Regulator of sigma D is a helical protein from Gammaproteobacteria that sequesters the housekeeping sigma factor. The site used here lay across its helices, where hydrophobic side chains sit among many acidic ones.

Target sequence: MLERCKTAQERWGGVHDIIDRWLKQRQHLIESWVTLRDLEEYTQMDTPKIQHLCELLVDYVSVGHFNVYEQLALEAQEFKDDSALKLLNELMPEIDESTEVALEFNDKYDTQKHVSAQLEALPCSMKTLAVVMAERFQLEDRLIEELHEAHSEKSA

Starting minibinder: MSLKKFRKYAKRFIEFFIKRADDIHKKELKIIKEELDTNPDMDEKTIKKMMRRAISLIDFDEEEEEQ

Here is the predicted structure of the unmutated complex.
Amino acid sequence: MLERCKTAQERWGGVHDIIDRWLKQRQHLIESWVTLRDLEEYTQMDTPKIQHLCELLVDYVSVGHFNVYEQLALEAQEFKDDSALKLLNELMPEIDESTEVALEFNDKYDTQKHVSAQLEALPCSMKTLAVVMAERFQLEDRLIEELHEAHSEKSA
Amino acid sequence: MSLKKFRKYAKRFIEFFIKRADDIHKKELKIIKEELDTNPDMDEKTIKKMMRRAISLIDFDEEEEEQ
Repeated sequence: MLERCKTAQERWGGVHDIIDRWLKQRQHLIESWVTLRDLEEYTQMDTPKIQHLCELLVDYVSVGHFNVYEQLALEAQEFKDDSALKLLNELMPEIDESTEVALEFNDKYDTQKHVSAQLEALPCSMKTLAVVMAERFQLEDRLIEELHEAHSEKSA
Repeated sequence: MSLKKFRKYAKRFIEFFIKRADDIHKKELKIIKEELDTNPDMDEKTIKKMMRRAISLIDFDEEEEEQ
């Protein structure tokens, strides 16, 4: 019953909470990547940190695909923001490509057996991941800013 | 993204979540995987809802506890 009394502020606050939690996951992902990069060389003793990076990576990309982008699309439709919807559709192919790179990284390093088999490739795999994910983050930030700006204009 | 790709990602993410989940959450994640495997015609909206549930099982920080 009380749920039926939702205001525009409550709906916008809900989207902000989802995005805020997601960006905290991004921060943890970046911190995990930096921790591994700072080692410069990798041994099998670093397996727990490498697996942790894989966990954070999969968490971040899955929340994007199955929660955040959907919420952004719904907000764009509700505010009739055709340019935000067009932007989302234009950027999704690049975001999808970065997900394929993330999944390939995860396949190489998600378990102790896989880390052991692919350890020599890890420095190159880390650099590739960083480039791809940095581009993805910029695309995601453009989407968030576009919708946040449109929502503010409509509220003003 | 095509439905075929959504299903591909859903299956890949669920398998990874199962590998790392504790015993309680692993049981529920396996149920979700079974539904994905046995319902090849599941629509995109249902897949997304199931995946959001799966994600919440992995990210179980001490959050509000509601009914």

The binder met the target mainly through its first and third helices. Each mutant was made from, and compared with, the best design so far, called the baseline. All structures and effects here are predictions, and real binding may differ.

The first mutant combined p.Arg12Asp, p.Phe17Gln and p.Lys19Phe, and was predicted to be strongly affinity-reducing. In the binder's first helix, Arg12 and Lys19 had formed salt bridges with target Asp107 and Asp110, while Phe17 lay against target Val58. The mutant could not be placed reliably, plausibly because it lost positive charge and added an acid opposite an acidic surface.

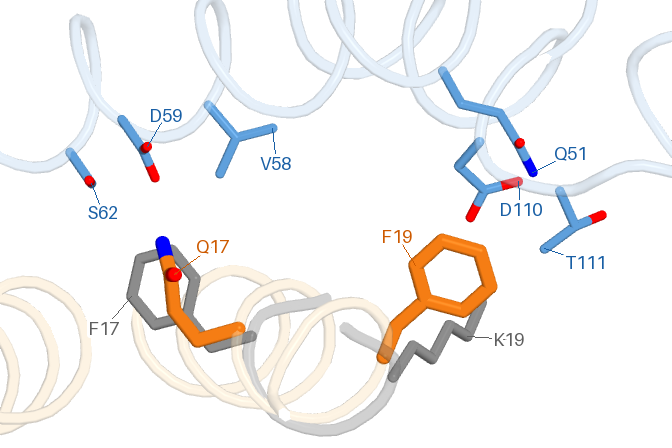
p.Lys19Phe and p.Phe17Gln overlaid on the baseline pose, with old side chains gray, new ones orange and target residues, including Val58 and Asp110, blue. Here and below, any dashes link polar atoms that lie close in one sampled model; a bond that most other predictions lack is treated as absent in the text.

Together, p.Arg20Lys, p.Met51Phe, p.Arg52Tyr and p.Asp59Asn greatly weakened predicted binding. Binder Arg20 had paired with target Asp59, and Met51 and Arg52, in the third helix, had rested on target Phe66. The binder's own Asp59 only grazed the target. No dependable complex emerged, perhaps because two new rings crowded target Phe66 or because lysine lacked arginine's reach.

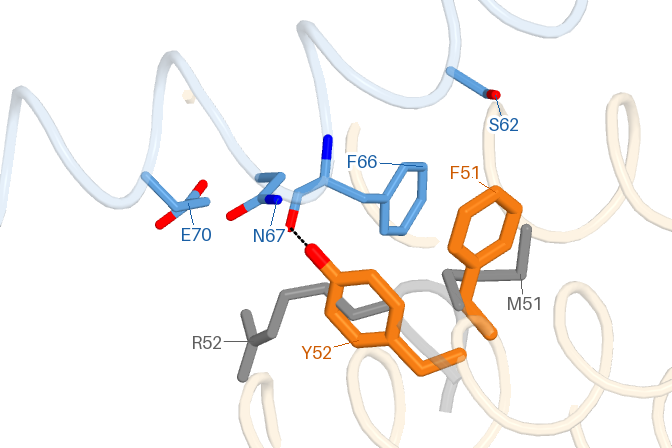
p.Arg52Tyr and p.Met51Phe with target Ser62, Phe66, Asn67 and Glu70.

Given p.Lys5Met, p.Ala10Leu and p.Arg12His, the mutant was expected to fall far short of the baseline. Binder Lys5 and Ala10 had been marginal contacts, whereas Arg12 had engaged target Leu103 and Asp107. Histidine is shorter and mostly uncharged, so it may have forfeited the salt bridge, although the mutant's position was too uncertain to tell.

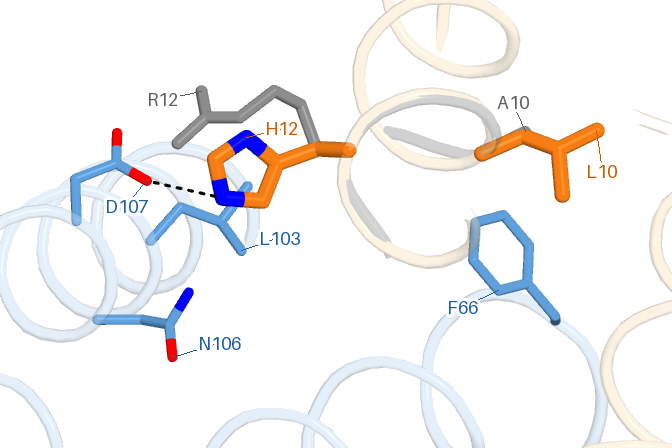
p.Arg12His and p.Ala10Leu with target Phe66, Leu103 and Asp107.

When p.Tyr9Phe and p.Phe13Met were applied, the modelled hold on the target strengthened, making this the new baseline. Without its hydroxyl, binder residue 9 lost hydrogen bonds to target Asp96 and Glu100, but the ring stayed against His65, Phe66, Thr99 and Leu103 and reached Val61. Binder Met13 kept only target Val58 and Phe66 from its predecessor's partners. A less polar ring and a flexible neighbor may have suited this hydrophobic patch, though neither change was tested alone.

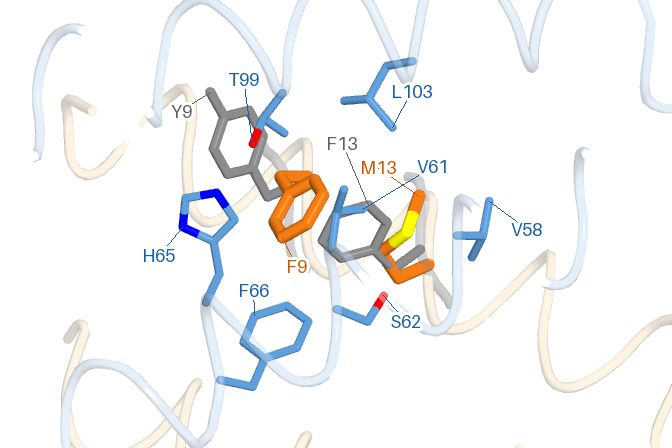
p.Tyr9Phe and p.Phe13Met with target Val58, Val61, His65, Phe66 and Leu103.

After p.Arg20Glu and p.Met51Gln, the complex was predicted to form far less readily, and no clear binding arrangement remained. Glutamate at binder position 20 probably turned attraction to target Asp59 into repulsion, with target Glu55 also close by. Glutamine at 51 offered a polar amide where methionine had covered target Phe66.

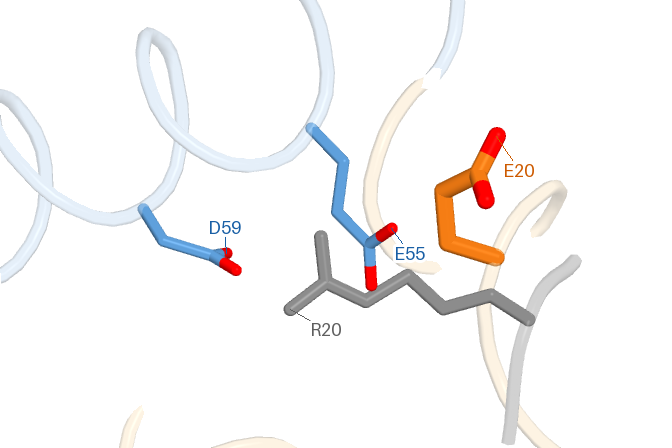
p.Arg20Glu with target Glu55 and Asp59.

With p.Phe9Tyr, p.Arg12Lys, p.Met51Phe and p.Glu62Gln in place, the binder was predicted to underperform the baseline by a wide margin. Binder Phe9, Arg12 and Met51 had held target His65, Asp107 and Phe66, respectively, while Glu62 merely brushed target Arg21. The new complex was too uncertain to interpret, but the result hinted that preserving charge or hydrophobicity was not enough when shape changed.

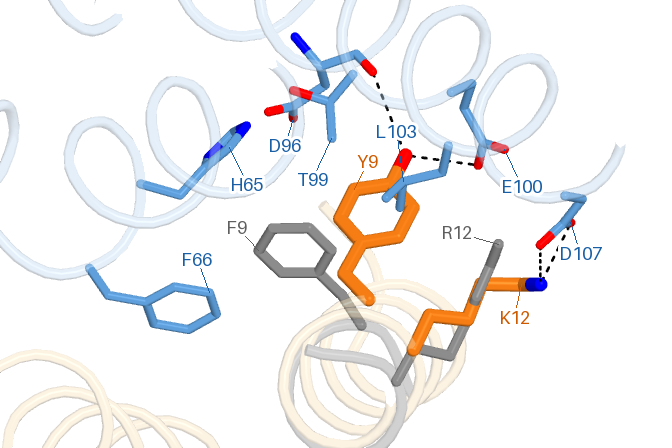
p.Phe9Tyr and p.Arg12Lys with target His65, Glu100, Leu103 and Asp107.

The combination of p.Phe9Tyr, p.Phe17Tyr and p.Arg20Phe was computed to be affinity-reducing. Binder Tyr9 regained its hydrogen bonds, Tyr17 added others to target Asp59 and Ser62, and Phe20 settled against target Cys54, Glu55, Val58 and Asp110. However, the binder shifted and its salt bridge to target Asp59 vanished, losses that the new contacts apparently did not offset.

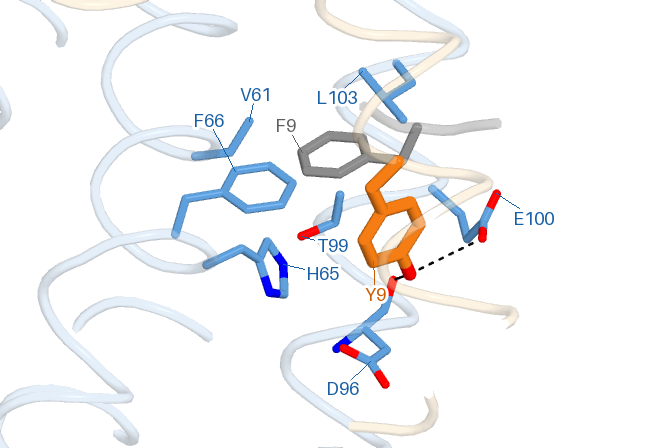
p.Phe9Tyr with target His65, Asp96, Thr99 and Glu100.

Introducing p.Met1Ser, p.Phe6Leu and p.Lys8Arg strengthened predicted binding, and all three were carried forward. Binder Arg8 formed a salt bridge with target Glu100, where the baseline's lysine had no lasting partner. Leu6 kept the contact with target Phe66, and Ser1 let go of target His65 and Asp96. The added charge pair is a plausible explanation, though it was not isolated.

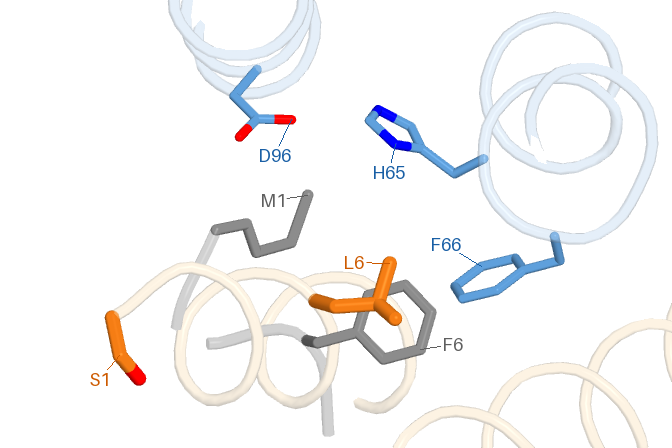
p.Phe6Leu and p.Met1Ser with target His65, Phe66 and Asp96.

Given p.Phe16Tyr, p.Phe17Leu, p.Met51Leu and p.Arg52Gln, the mutant was expected to bind much less well than the baseline. Both binder phenylalanines had leaned on target Val58, while Met51 and Arg52 met target Phe66, and Arg52 also paired with target Glu70. Disturbing both helices at once may explain why no convincing complex was found.

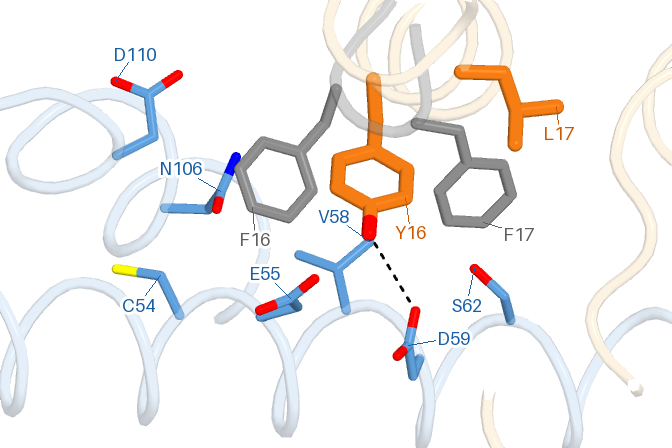
p.Phe16Tyr and p.Phe17Leu with target Glu55, Val58 and Asp110.

When p.Ile55Val and p.Glu66Gln were applied, the predicted interaction weakened. Binder Ile55 had spanned target Ser62, Val63 and Phe66, but valine, one carbon smaller, reached only Ser62. Binder residue 66, in the tail, had no stable contact in either form, so reduced packing at 55 was the likelier cause.

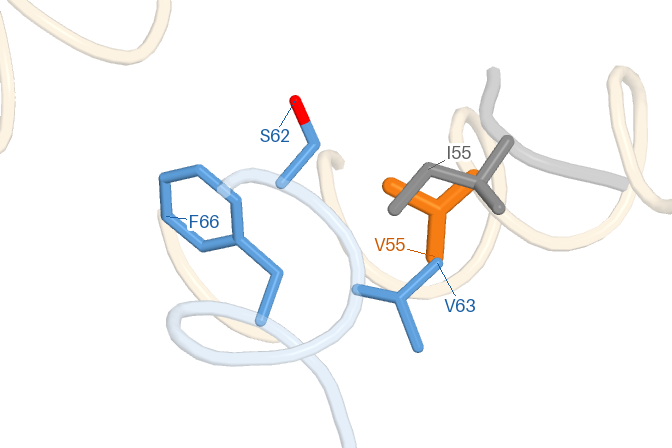
p.Ile55Val with target Ser62, Val63 and Phe66.

Once the binder underwent p.Phe9Lys, p.Arg12Leu, p.Arg20Leu and p.Arg52Val, its complex was expected to form much less readily. The three arginines had supplied salt bridges to target Glu100, Asp107, Asp59 and Glu70, which hydrophobic replacements cannot make. Lysine also put a charge where a ring had met target Leu103. Either loss could account for the lack of a reliable fit.

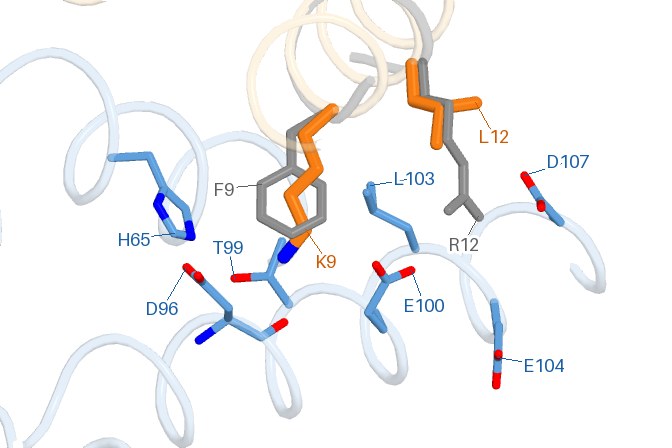
p.Phe9Lys and p.Arg12Leu overlaid on the baseline pose, with target His65, Glu100, Leu103 and Asp107.

Carrying p.Phe16Asp, p.Met51Ile, p.Glu62Gln and p.Glu63Tyr, the binder fell far behind the baseline in predicted binding, and its placement became uncertain. Aspartate at binder position 16 would probably be repelled by target Glu55 and Asp110, which had flanked the ring. The changes also altered binder Met51, a partner of target Phe66, and removed binder Glu63, which had paired with target Arg21.

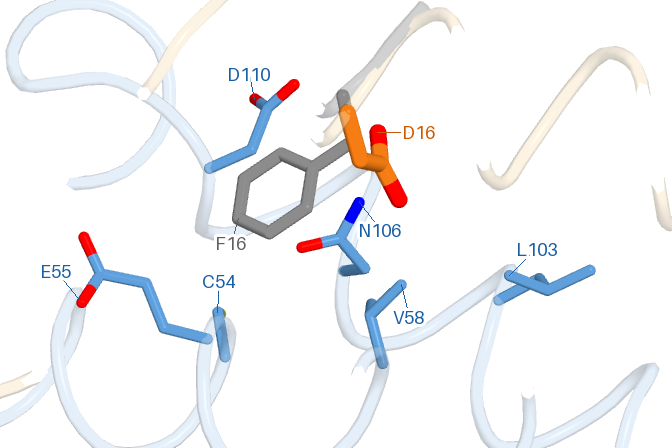
p.Phe16Asp overlaid on the baseline pose, with target Glu55, Val58 and Asp110.

The set p.Phe16Ala, p.Glu44Arg, p.Lys48Val and p.Asp59Gly was predicted to be affinity-enhancing and became the baseline. Binder Ala16 retained only target Val58, suggesting the large ring was dispensable. In the third helix, Arg44 made a new salt bridge to target Glu70, which Val48 also touched. Binder Phe60 came to rest on target Arg21 and Val63, perhaps freed by the flexible glycine beside it. Shedding two acids may also have helped, but the credit cannot be divided.

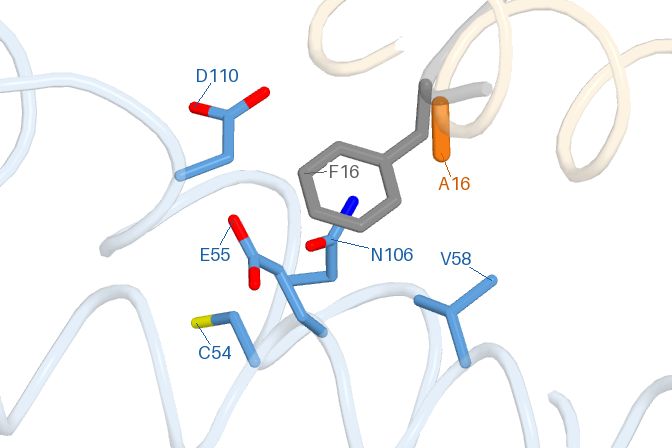
p.Phe16Ala with target Cys54, Glu55, Val58, Asn106 and Asp110.

Combining p.Leu6Lys, p.Arg12Ala, p.Met13Lys and p.Arg20Trp sharply weakened modelled binding and left no trustworthy pose. Binder Leu6 and Met13 had both covered target Phe66, where charged lysines would probably be costly to bury. Replacing Arg12 and Arg20 also removed the partners of target Glu100, Asp107 and Asp59.

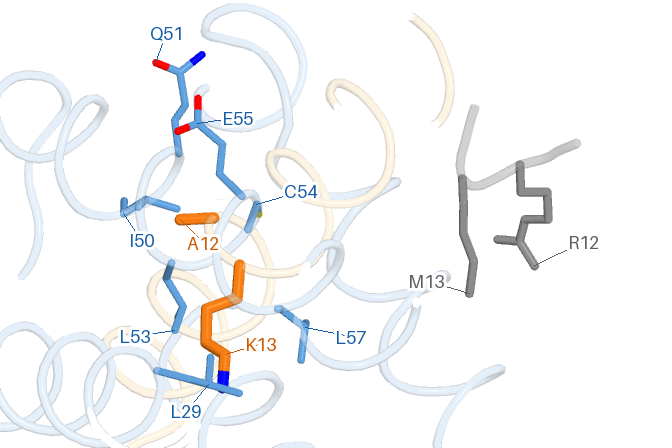
p.Met13Lys and p.Arg12Ala overlaid on the baseline pose, with target residues including Cys54, Glu55 and Leu57.

Given p.Lys5Thr and p.Ile14Val, the mutant was expected to bind about as well as the baseline, which was retained. Binder Thr5 only skimmed target Asp96, where lysine had made firmer contact, and residue 14 had no consistent target partner before or after. Both positions seemed peripheral to binding.

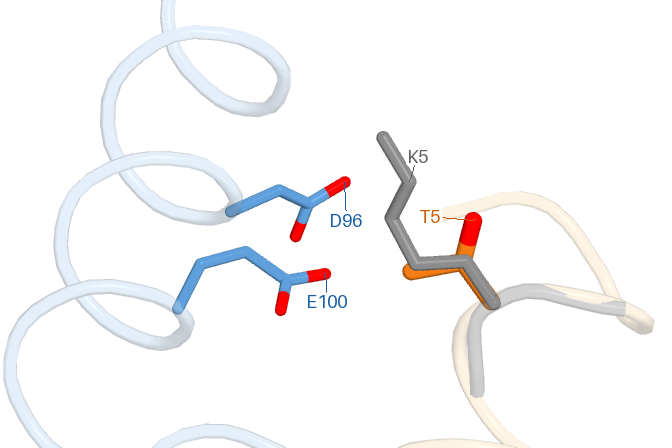
p.Lys5Thr with target Asp96 and Glu100.

When p.Ser1Phe, p.Phe9Asn, p.Arg12Met and p.Ile55Val were applied, the predicted grip on the target weakened greatly. Binder Asn9 lost the ring's contacts with target His65, Asp96, Thr99 and Glu100, touching only Leu103. Met12 stayed on target Leu103 but could not form arginine's salt bridges. Phe1 took over some of the vacated surface and Val55 kept its partners, apparently without making up the difference.

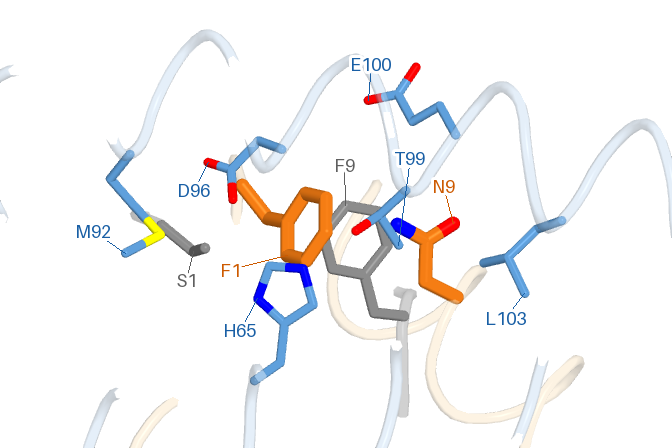
p.Phe9Asn and p.Ser1Phe with target His65, Asp96, Thr99 and Leu103.

After p.Lys5Glu, p.Arg52Pro, p.Asp61Val and p.Glu62Met, the complex was predicted to form less readily. Binder Glu5 brought a negative charge close to target Glu100, while Pro52 lost the hydrogen bond to target Phe66's backbone and may have strained the third helix. In the tail, Val61 preserved a backbone hydrogen bond to target Arg21, and Met62 moved from that arginine to target Asn67.

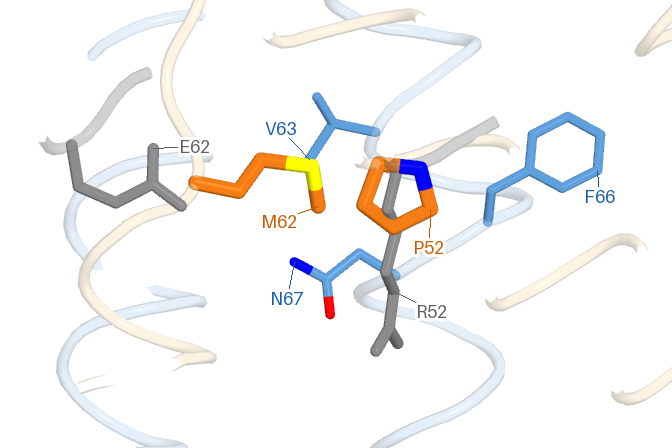
p.Glu62Met and p.Arg52Pro, with the baseline overlaid on the mutant's pose beside target Val63, Phe66 and Asn67.

The best design overall carried p.Met1Ser, p.Phe6Leu, p.Lys8Arg, p.Tyr9Phe, p.Phe13Met, p.Phe16Ala, p.Glu44Arg, p.Lys48Val and p.Asp59Gly. It was predicted to bind far better than the start, with a confidently modelled interface.

Final sequence: SSLKKLRRFAKRMIEAFIKRADDIHKKELKIIKEELDTNPDMDRKTIVKMMRRAISLIGFDEEEEEQ

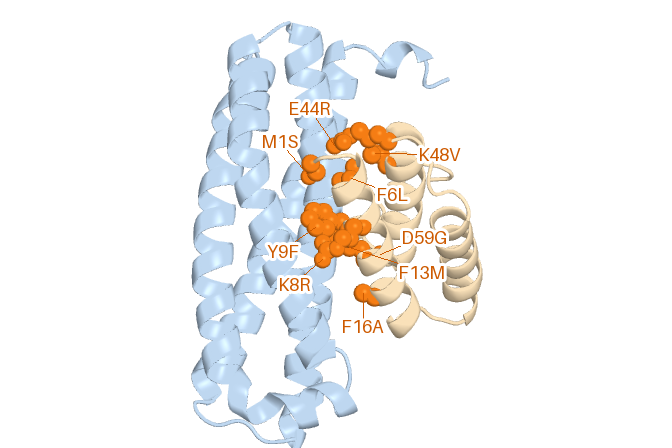
The final complex, with the target pale blue, the binder pale orange and side chains that differ from the start as orange spheres.

For this target, the predictions favored a hydrophobic center bordered by positive charge. Binder Leu6, Ala10, Met13 and Met51 gathered around target Phe66, Phe9 covered target His65 and Thr99, and Phe17 and Ile55 extended the patch over target Val58, Ser62 and Val63. Alanine sufficed at binder position 16. Around them, binder arginines at 8, 12, 20 and 44, along with Lys19, paired with the target's acids.

Every mutant that replaced binder Arg12, Arg20, Met51 or Arg52 fared worse, although always alongside other changes. The predictions favored keeping those residues and isoleucine at 55, while avoiding acids opposite the target's acids and polar or charged side chains in the hydrophobic center.